# Fitting a nanobody to an HNH domain-containing protein

How does a binder cover hydrophobic side chains when charges of both signs lie right beside them? That was the problem posed by a mostly helical site on our target, an HNH domain-containing protein from Bacteroidota.

The target sequence: MMTENQIEFLRLHIIEQENYENIAEMLAVDRSTLSAWYEELKEERLAIAAIRNLWGRKKIKMEFSDFYKWYNSQDRNCLYCEITENEIKELIDTGRLQTKRLATRGKKLELDRKQPDLEYDDFNNLALACYWCNNAKTDTFSEEEFFKVGKVFKDIWKQRLAENKI

The starting nanobody: QLQLVESGGGLVQPGGSLRLSCEASGFTFRFNDMGWYRQAPGKQRELVAYITSKGSTNYADSVKGRFTISRDNAKNTVYLQMNSLRPEDTAIYYCAKFYVLLGVRYVTYWGKGTPVTVSS

Structure prediction before any mutation:
């Protein structure tokens, strides 16, 4: 479990991109302590880095620090079919959901634009969607049309989750 | 420039009510968890309540059922409704802005505080 100073180090260093000298002064610790925390907190900083990579790949126009806050404030469920990342994991782990060619996609919710012809410049146009809803909707269907499709997916997931739930 | 400005404190009799307000500026309010802490003379600052960006609330045991935290994202304001006040609620009340990193919530900014005195 991280201390408050270790968490603030990650925020200052990874999110705000402050230099070690300033962080050491702010937290009243030696620079060698920051170096040790950097190595100790590798899993944690890589988790933040994954979100920065997403931000860069999608060419998000908002500042990274605001995108990070927005991303972490989102419920981890698909906008359309409401499946959660935990439910996806359960279906995969129990063999009730399989994909052959894209095993690296589908495990996590994906960033989706509600209006896909607009840029990534408005948080109100962003949502999380599961792989299946995102791929089925593409740029072909309106948000309103796709909520109808999403309800069918939701019913299918609910049925699969009810199988062998015990 | 980040600011948290508390108001609504004052003197009130036991059993009375007060509503504290905290107006925020200099950050994207709707993305941030907000809270109220209090500090009585000679004691450490303690959490009273917090409210997440999504509206979920949490209260200290000592205030459950008497205090209600709420937020208005359009006004960038967080509120603390304090009912059935007791002398032990006497303290300086501080608005707090949280940061959440990797599931850990911690205070990154404090308001100047607003004093509340509960006495006959």
């Amino acid at each position: 479990m991280m201390t408050e100073n270790q968490i603030e180090f990650l925020r200052l260093h990874i999110i705000e991109q402050e230099n070690y000298e300033n962080i050491a002064e702010m937290l009243a610790v030696d620079r060698s302590t920051l170096s040790a925390w950097y190595e100790e907190l590798k899993e944690e900083r890589l988790a933040i880095a994954a979100i920065r990579n997403l931000w860069g790949r999608k060419k998000i126009k908002m500042e990274f620090s605001d995108f990070y806050k927005w991303y972490n404030s989102q419920d981890r469920n698909c906008l359309y079919c409401e499946i959660t990342e935990n439910e996806i994991k359960e279906l995969i782990d129990t063999g009730r959901l399989q994909t052959k060619r894209l095993a690296t996609r589908g495990k996590k919710l994906e960033l989706d634009r509600k209006q896909p012809d607009l840029e990534y410049d408005d948080f109100n146009n962003l949502a999380l969607a599961c792989y299946w809803c995102n791929n089925a909707k593409t740029d072909t269907f309106s948000e309103e049309e796709f909520f109808k499709v999403g309800k069918v997916f939701k019913d299918i997931w609910k049925q699969r989750l009810a199988e062998n739930k015990i | 420039q980040l600011q948290l400005v508390e108001s609504g404190g004052g003197l009130v009799q036991p059993g009375g009510s007060l509503r504290l307000s905290c107006e925020a500026s200099g950050f994207t309010f709707r993305f941030n968890d907000m809270g109220w802490y209090r500090q009585a003379p000679g004691k450490q600052r303690e959490l009273v309540a917090y409210i997440t960006s999504k509206g979920s609330t949490n209260y200290a045991d000592s205030v459950k059922g008497r205090f209600t935290i709420s937020r208005d994202n359009a006004k960038n304001t967080v509120y603390l409704q304090m009912n059935s006040l007791r002398p032990e609620d006497t303290a300086i009340y501080y608005c707090a802005k949280f940061y959440v990193l990797l599931g850990v919530r911690y205070v990154t900014y404090w308001g100047k505080g607003t004093p509340v005195t509960v006495s006959s």

Every structure and every effect on binding here came from computation, not from experiment. Residues are numbered sequentially along each chain, not by an antibody scheme.

At the outset, the nanobody's CDR1 loop lay near the target's Asp66 and Lys69, CDR2 met its Ser73, and CDR3 covered its Ile7, Arg11, Ile48 and Tyr68.

## 1. Positions 31 and 54

Computationally, the binder carrying leucine in place of Phe31 and arginine in place of Lys54 bound more favorably than the starting design. In CDR1, leucine kept the ring's contacts with target Lys69, Trp70 and Phe123 and added Asp66. In CDR2, arginine still lay against target Ser73 and gained a salt bridge to Asp75. Either change could have been responsible, and both entered the running best.

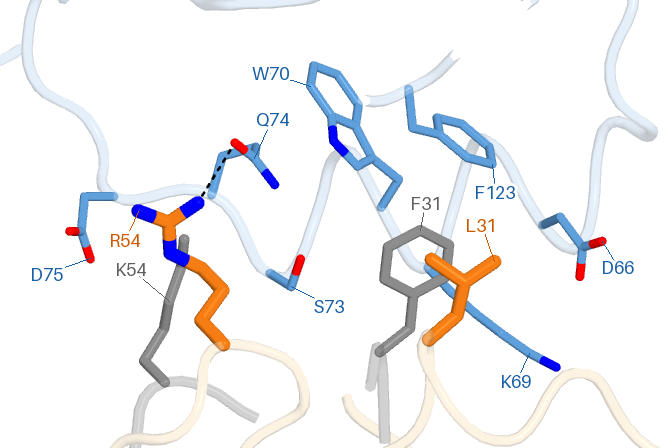
Leucine in place of Phe31 and arginine in place of Lys54, with old side chains gray, new ones orange, and target residues, including Asp66, Lys69 and Asp75, blue. The close-ups each come from a single predicted structure, whose polar contacts are dashed; only those that persist from model to model count as bonds in the text.

## 2. Position 54

With tyrosine in place of Arg54, the binder was predicted to fall far short of the running best. No reliable pose emerged, so we could only infer that a neutral ring was a poor substitute for the charge paired with target Asp75.

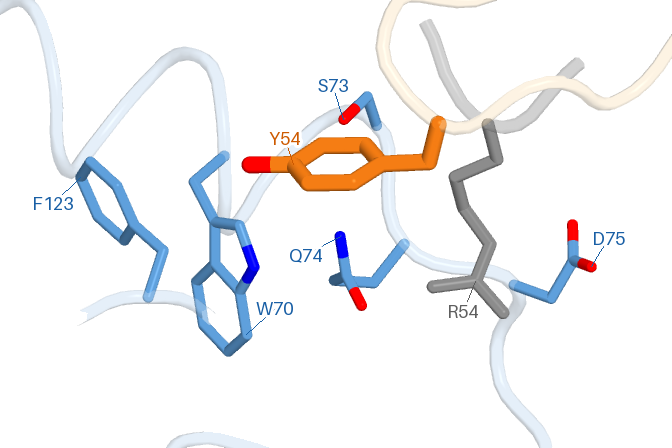
Tyrosine in place of Arg54, near target Ser73 and Asp75.

## 3. Position 99

Owing to phenylalanine in place of Tyr99, the modelled complex strengthened. This CDR3 ring kept target Arg11, left Lys69, and gained Ile7, Ile15 and Tyr68, while the backbone of binder Val100 formed a hydrogen bond to that tyrosine. Shedding the hydroxyl probably let the ring settle among hydrophobic neighbors. The change was kept.

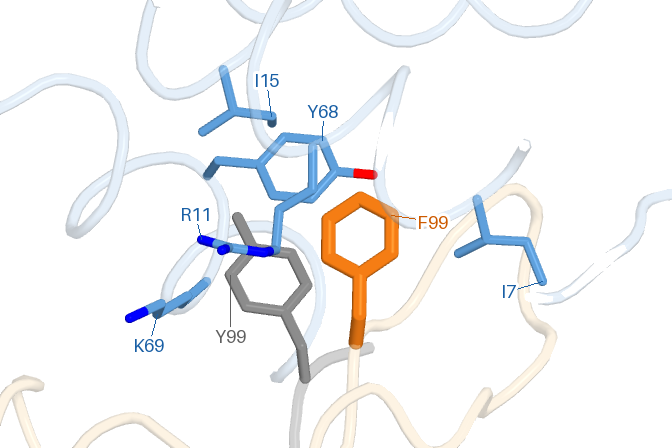
Phenylalanine in place of Tyr99, among target Ile7, Arg11, Ile15 and Tyr68.

## 4. Position 54

With asparagine in place of Arg54, the predicted interface was plausibly less stable. The short, neutral amide only grazed target Ser73 and Asp75. A new hydrogen bond from binder Ser53 to target Ser73 apparently could not repay the lost salt bridge, and arginine stayed.

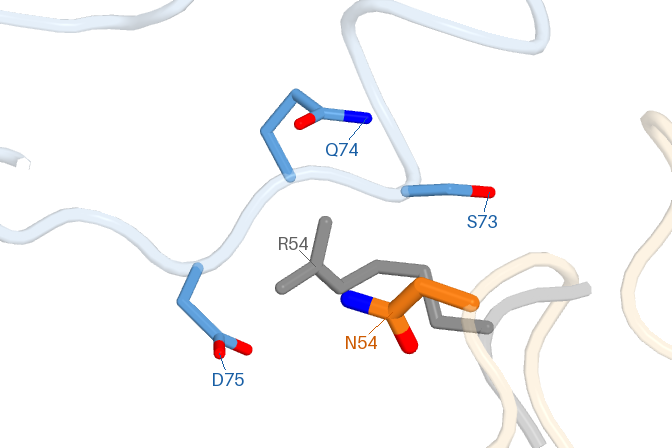
Asparagine in place of Arg54, beside target Ser73, Gln74 and Asp75.

## 5. Position 108

Asparagine was tried in place of Thr108, and binding held steady, per the model. This CDR3 position went from brushing target Ile7 and Glu8 to brushing Glu8 and Arg11, and contacts elsewhere were traded without net benefit. The change was not adopted here.

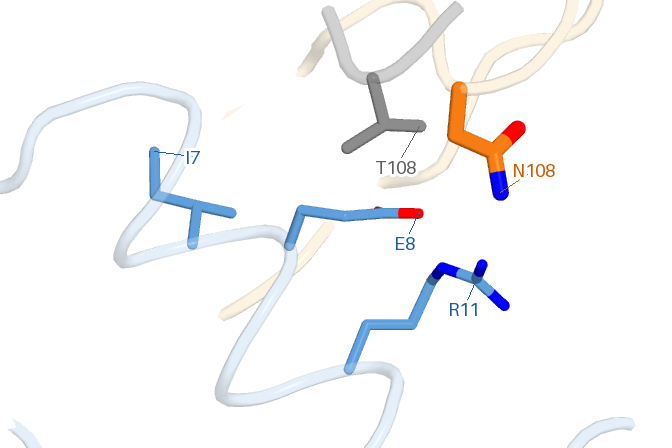
Asparagine in place of Thr108, near target Ile7, Glu8 and Arg11.

## 6. Position 104

Computationally, the variant with isoleucine in place of Val104 bound comparably to the running best. Neither CDR3 side chain made lasting contact with the target, so the extra carbon presumably had nothing to bury. Valine remained.

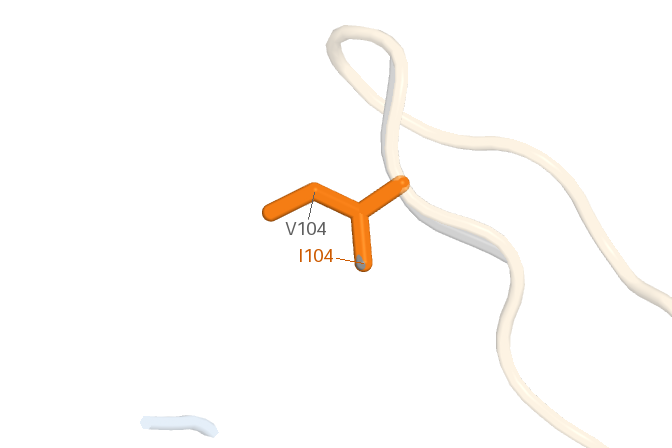
Isoleucine in place of Val104, with no target residue close enough to draw.

## 7. Position 105

Assessed with proline in place of Arg105, the binder was predicted to perform like the running best. Neither residue engaged the target steadily. The pose shifted, with binder Leu101 gaining contacts as Phe99 and Val100 lost some, perhaps an even exchange within CDR3. Arginine was retained.

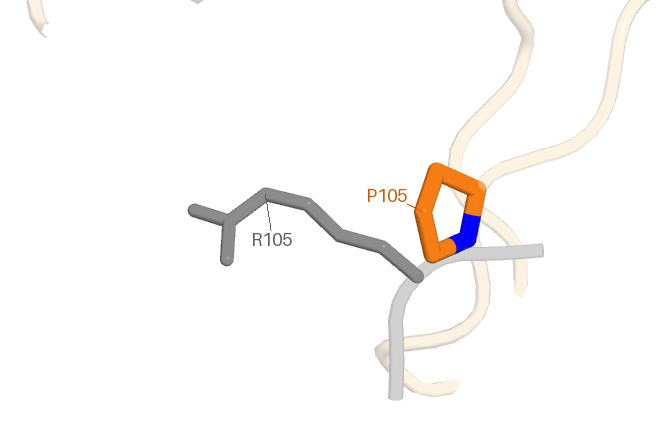
Proline in place of Arg105, with no target residue near enough to show.

## 8. Positions 32 and 108

With aspartate in place of Asn32 and asparagine in place of Thr108, the computed complex strengthened. In CDR1, Asn32 had simply rested against target Lys69, whereas aspartate added a salt bridge to it. Binder Asn108 still only skimmed the target and had made no difference alone, so the new charge pair was the likelier cause. Both changes were carried forward.

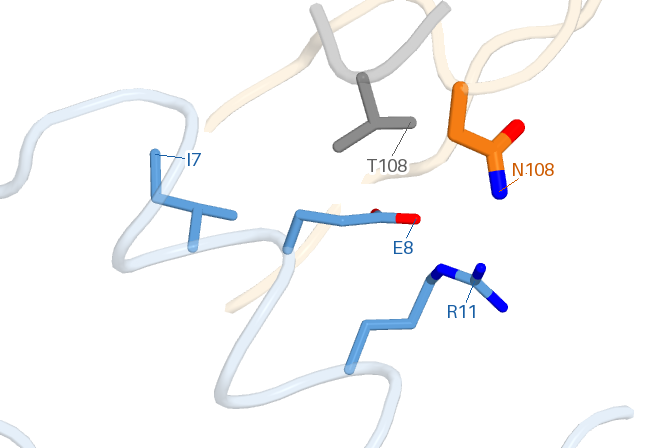
Asparagine in place of Thr108, beside target Ile7, Glu8 and Arg11.

## 9. Positions 31 and 108

With phenylalanine in place of Leu31 and aspartate in place of Asn108, the modelled interface was plausibly less stable. The ring kept leucine's partners and added target Trp70, while aspartate lightly touched target Ile7, Glu8 and Arg11. An acid near Glu8 may have been unwelcome, but the two effects could not be separated. Neither change was kept.

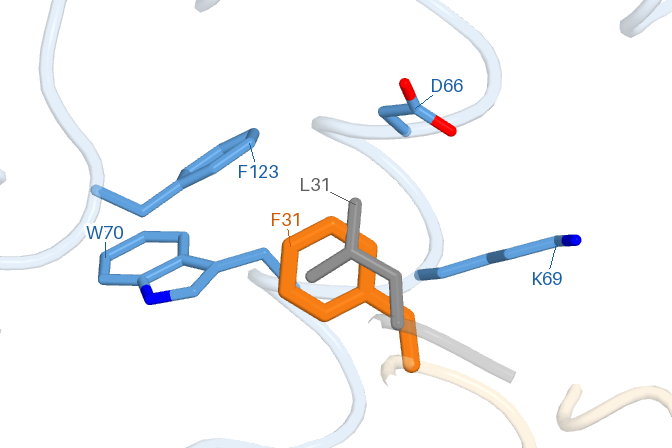
Phenylalanine in place of Leu31, among target Asp66, Lys69, Trp70 and Phe123.

## 10. Position 102

Serine was tried in place of Leu102, and predicted binding rose. This CDR3 leucine had leaned on target Glu44 and Ile48, its backbone hydrogen-bonded to Tyr68, while serine merely grazed Ala47. The pose shifted, restoring the contact of binder Phe99 with target Ile7 and the backbone bond from binder Val100 to target Tyr68. Perhaps the smaller side chain let the loop seat better. Serine joined the running best.

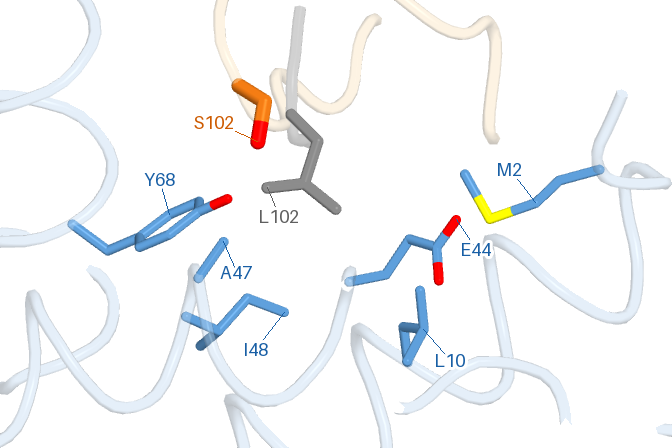
Serine in place of Leu102, near target Glu44, Ala47, Ile48 and Tyr68.

## 11. Position 108

Computationally, the binder carrying glutamate in place of Asn108 bound less favorably than the running best. Asparagine had by now formed a hydrogen bond to target Glu8. Glutamate gained a salt bridge to target Arg11 but put negative charge beside Glu8, which seemingly cost more than the bridge returned.

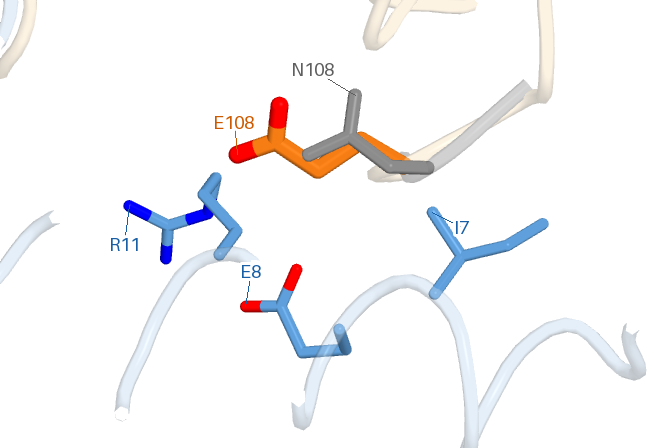
Glutamate in place of Asn108, beside target Glu8 and Arg11.

## 12. Position 53

With histidine in place of Ser53, the binder was predicted to underperform the running best by a wide margin. Serine had scarcely reached target Ser73, whereas histidine pressed against it and made a hydrogen bond. However, binder Arg54 lost its contact with Ser73, and binder Trp110 lost target Glu4. Extra bulk in CDR2 may have disturbed the fit.

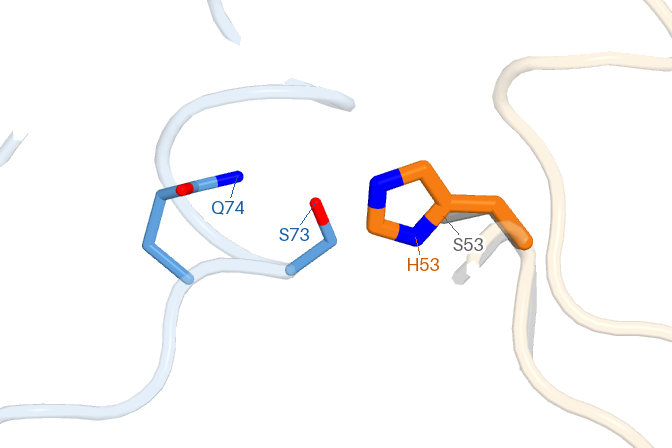
Histidine in place of Ser53, next to target Ser73 and Gln74.

## 13. Positions 54 and 101

Owing to tyrosines in place of Arg54 and Leu101, the modelled complex weakened sharply. In CDR3, Tyr101 kept target Glu44 and Ile48, adding Met2 and a hydrogen bond to the Glu44 backbone. Binder Tyr54 lacked the salt bridge to target Asp75. That change had been very costly alone, so the effect of Tyr101 remained unknown.

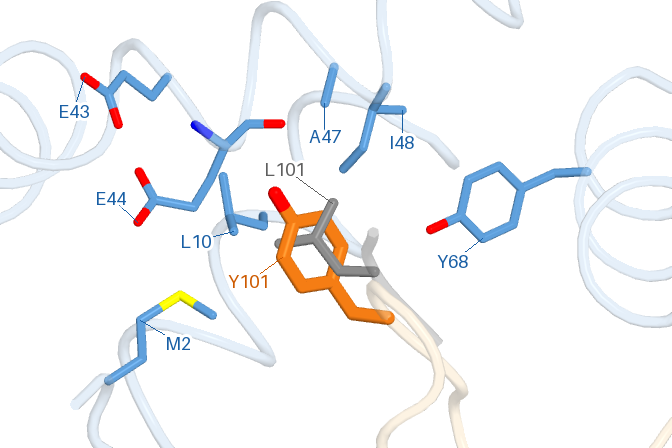
Tyrosine in place of Leu101, near target Met2, Glu44 and Ile48.

## 14. Positions 31 and 99

With alanine in place of Leu31 and aspartate in place of Phe99, the interface was predicted to be far less stable, and no pose could be trusted. Leucine had touched target Asp66 and Lys69, and phenylalanine had covered a largely hydrophobic patch. Shrinking one and charging the other could each have hurt.

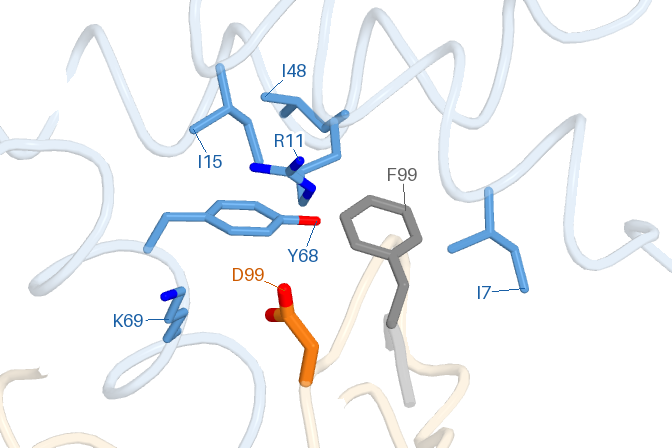
Aspartate in place of Phe99, with target Ile7, Arg11, Ile15 and Tyr68.

## 15. Position 31

Arginine was tried in place of Leu31, and binding dropped, per the model. It kept target Asp66 and Lys69 and added Phe123, but formed no salt bridge, while binder Thr28 lost its packing against Asp66. That loss, or positive charge near Lys69, may have been the cost.

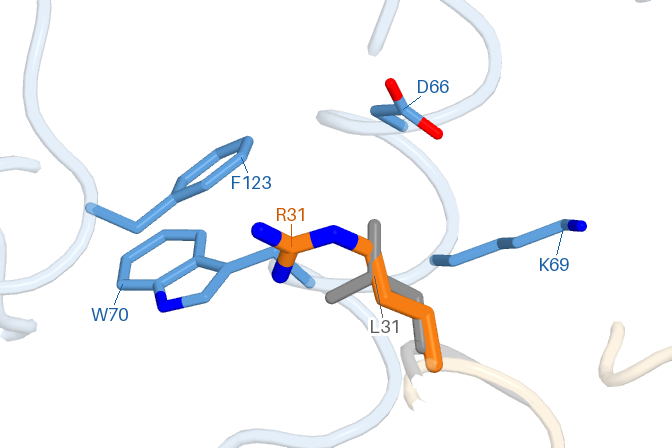
Arginine in place of Leu31, near target Asp66, Lys69 and Phe123.

## 16. Positions 100 and 106

Computationally, the variant with tyrosine in place of Val100 and phenylalanine in place of Tyr106 bound far less favorably than the running best. Both CDR3 positions kept their target partners, Tyr68 and Asn72 for the first and Met2 and Ile7 for the second. The contacts did not explain this result.

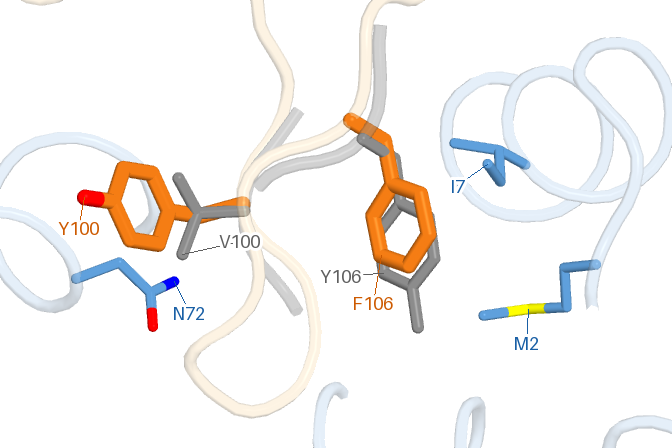
Tyrosine in place of Val100 and phenylalanine in place of Tyr106, with target Met2, Ile7 and Asn72.

## 17. Positions 28 and 99

Assessed with isoleucine in place of Thr28 and tyrosine in place of Phe99, the binder was predicted to trail the running best badly. In CDR1, isoleucine still touched target Asp66 but lacked threonine's hydrogen bond. Tyrosine traded target Ile7 and Ile15 for Lys69, the pose shifted, and binder Val100 lost its backbone bond to target Tyr68. This echoed variant 3 in reverse, although both changes may have contributed.

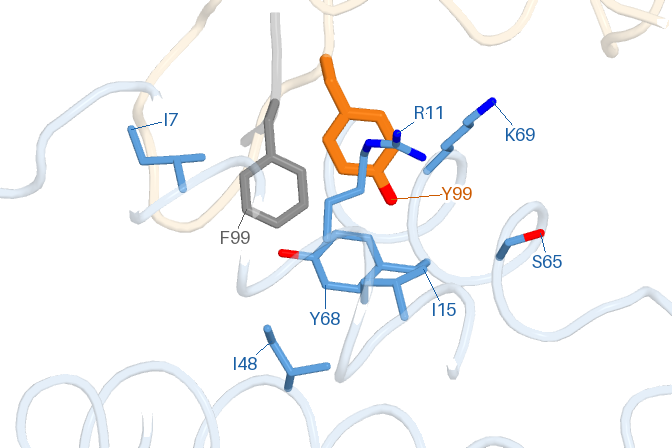
Tyrosine in place of Phe99, among target Ile7, Ile15, Tyr68 and Lys69.

## What the predictions favored

The best design overall was variant 10, predicted to bind far better than the start, with a confidently modelled interface. It had acquired Leu31, Asp32, Arg54, Phe99, Ser102 and Asn108.

Its sequence: QLQLVESGGGLVQPGGSLRLSCEASGFTFRLDDMGWYRQAPGKQRELVAYITSRGSTNYADSVKGRFTISRDNAKNTVYLQMNSLRPEDTAIYYCAKFFVLSGVRYVNYWGKGTPVTVSS

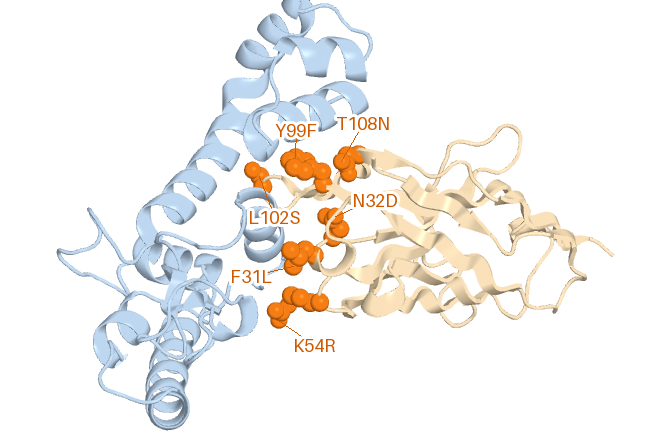
The whole final complex, with the target pale blue, the binder pale orange, and side chains that differ from the start as orange spheres.

So what did this target want? In CDR3, the predictions favored a nonpolar ring at position 99, against target Ile7, Arg11, Ile15 and Tyr68. Around it, binder Val100 bonded through its backbone to target Tyr68, Leu101 covered target Ile48, and Tyr106 met target Met2 and Ile7. Small serine was preferred to leucine at 102, while the changes at 104 and 105 mattered little.

On the polar surface, the predictions favored matched partners: an acid at binder position 32 for target Lys69, and arginine at 54 for target Asp75. The best design also had neutral hydrogen-bonding side chains at 28 and 108, facing target Asp66 and Glu8, and leucine at 31.

They argued against a ring hydroxyl at binder position 99, neutral replacements at 54, bulky histidine at 53, arginine at 31 and an acid at 108. A new contact was best judged together with the charges beside it and the contacts it displaced.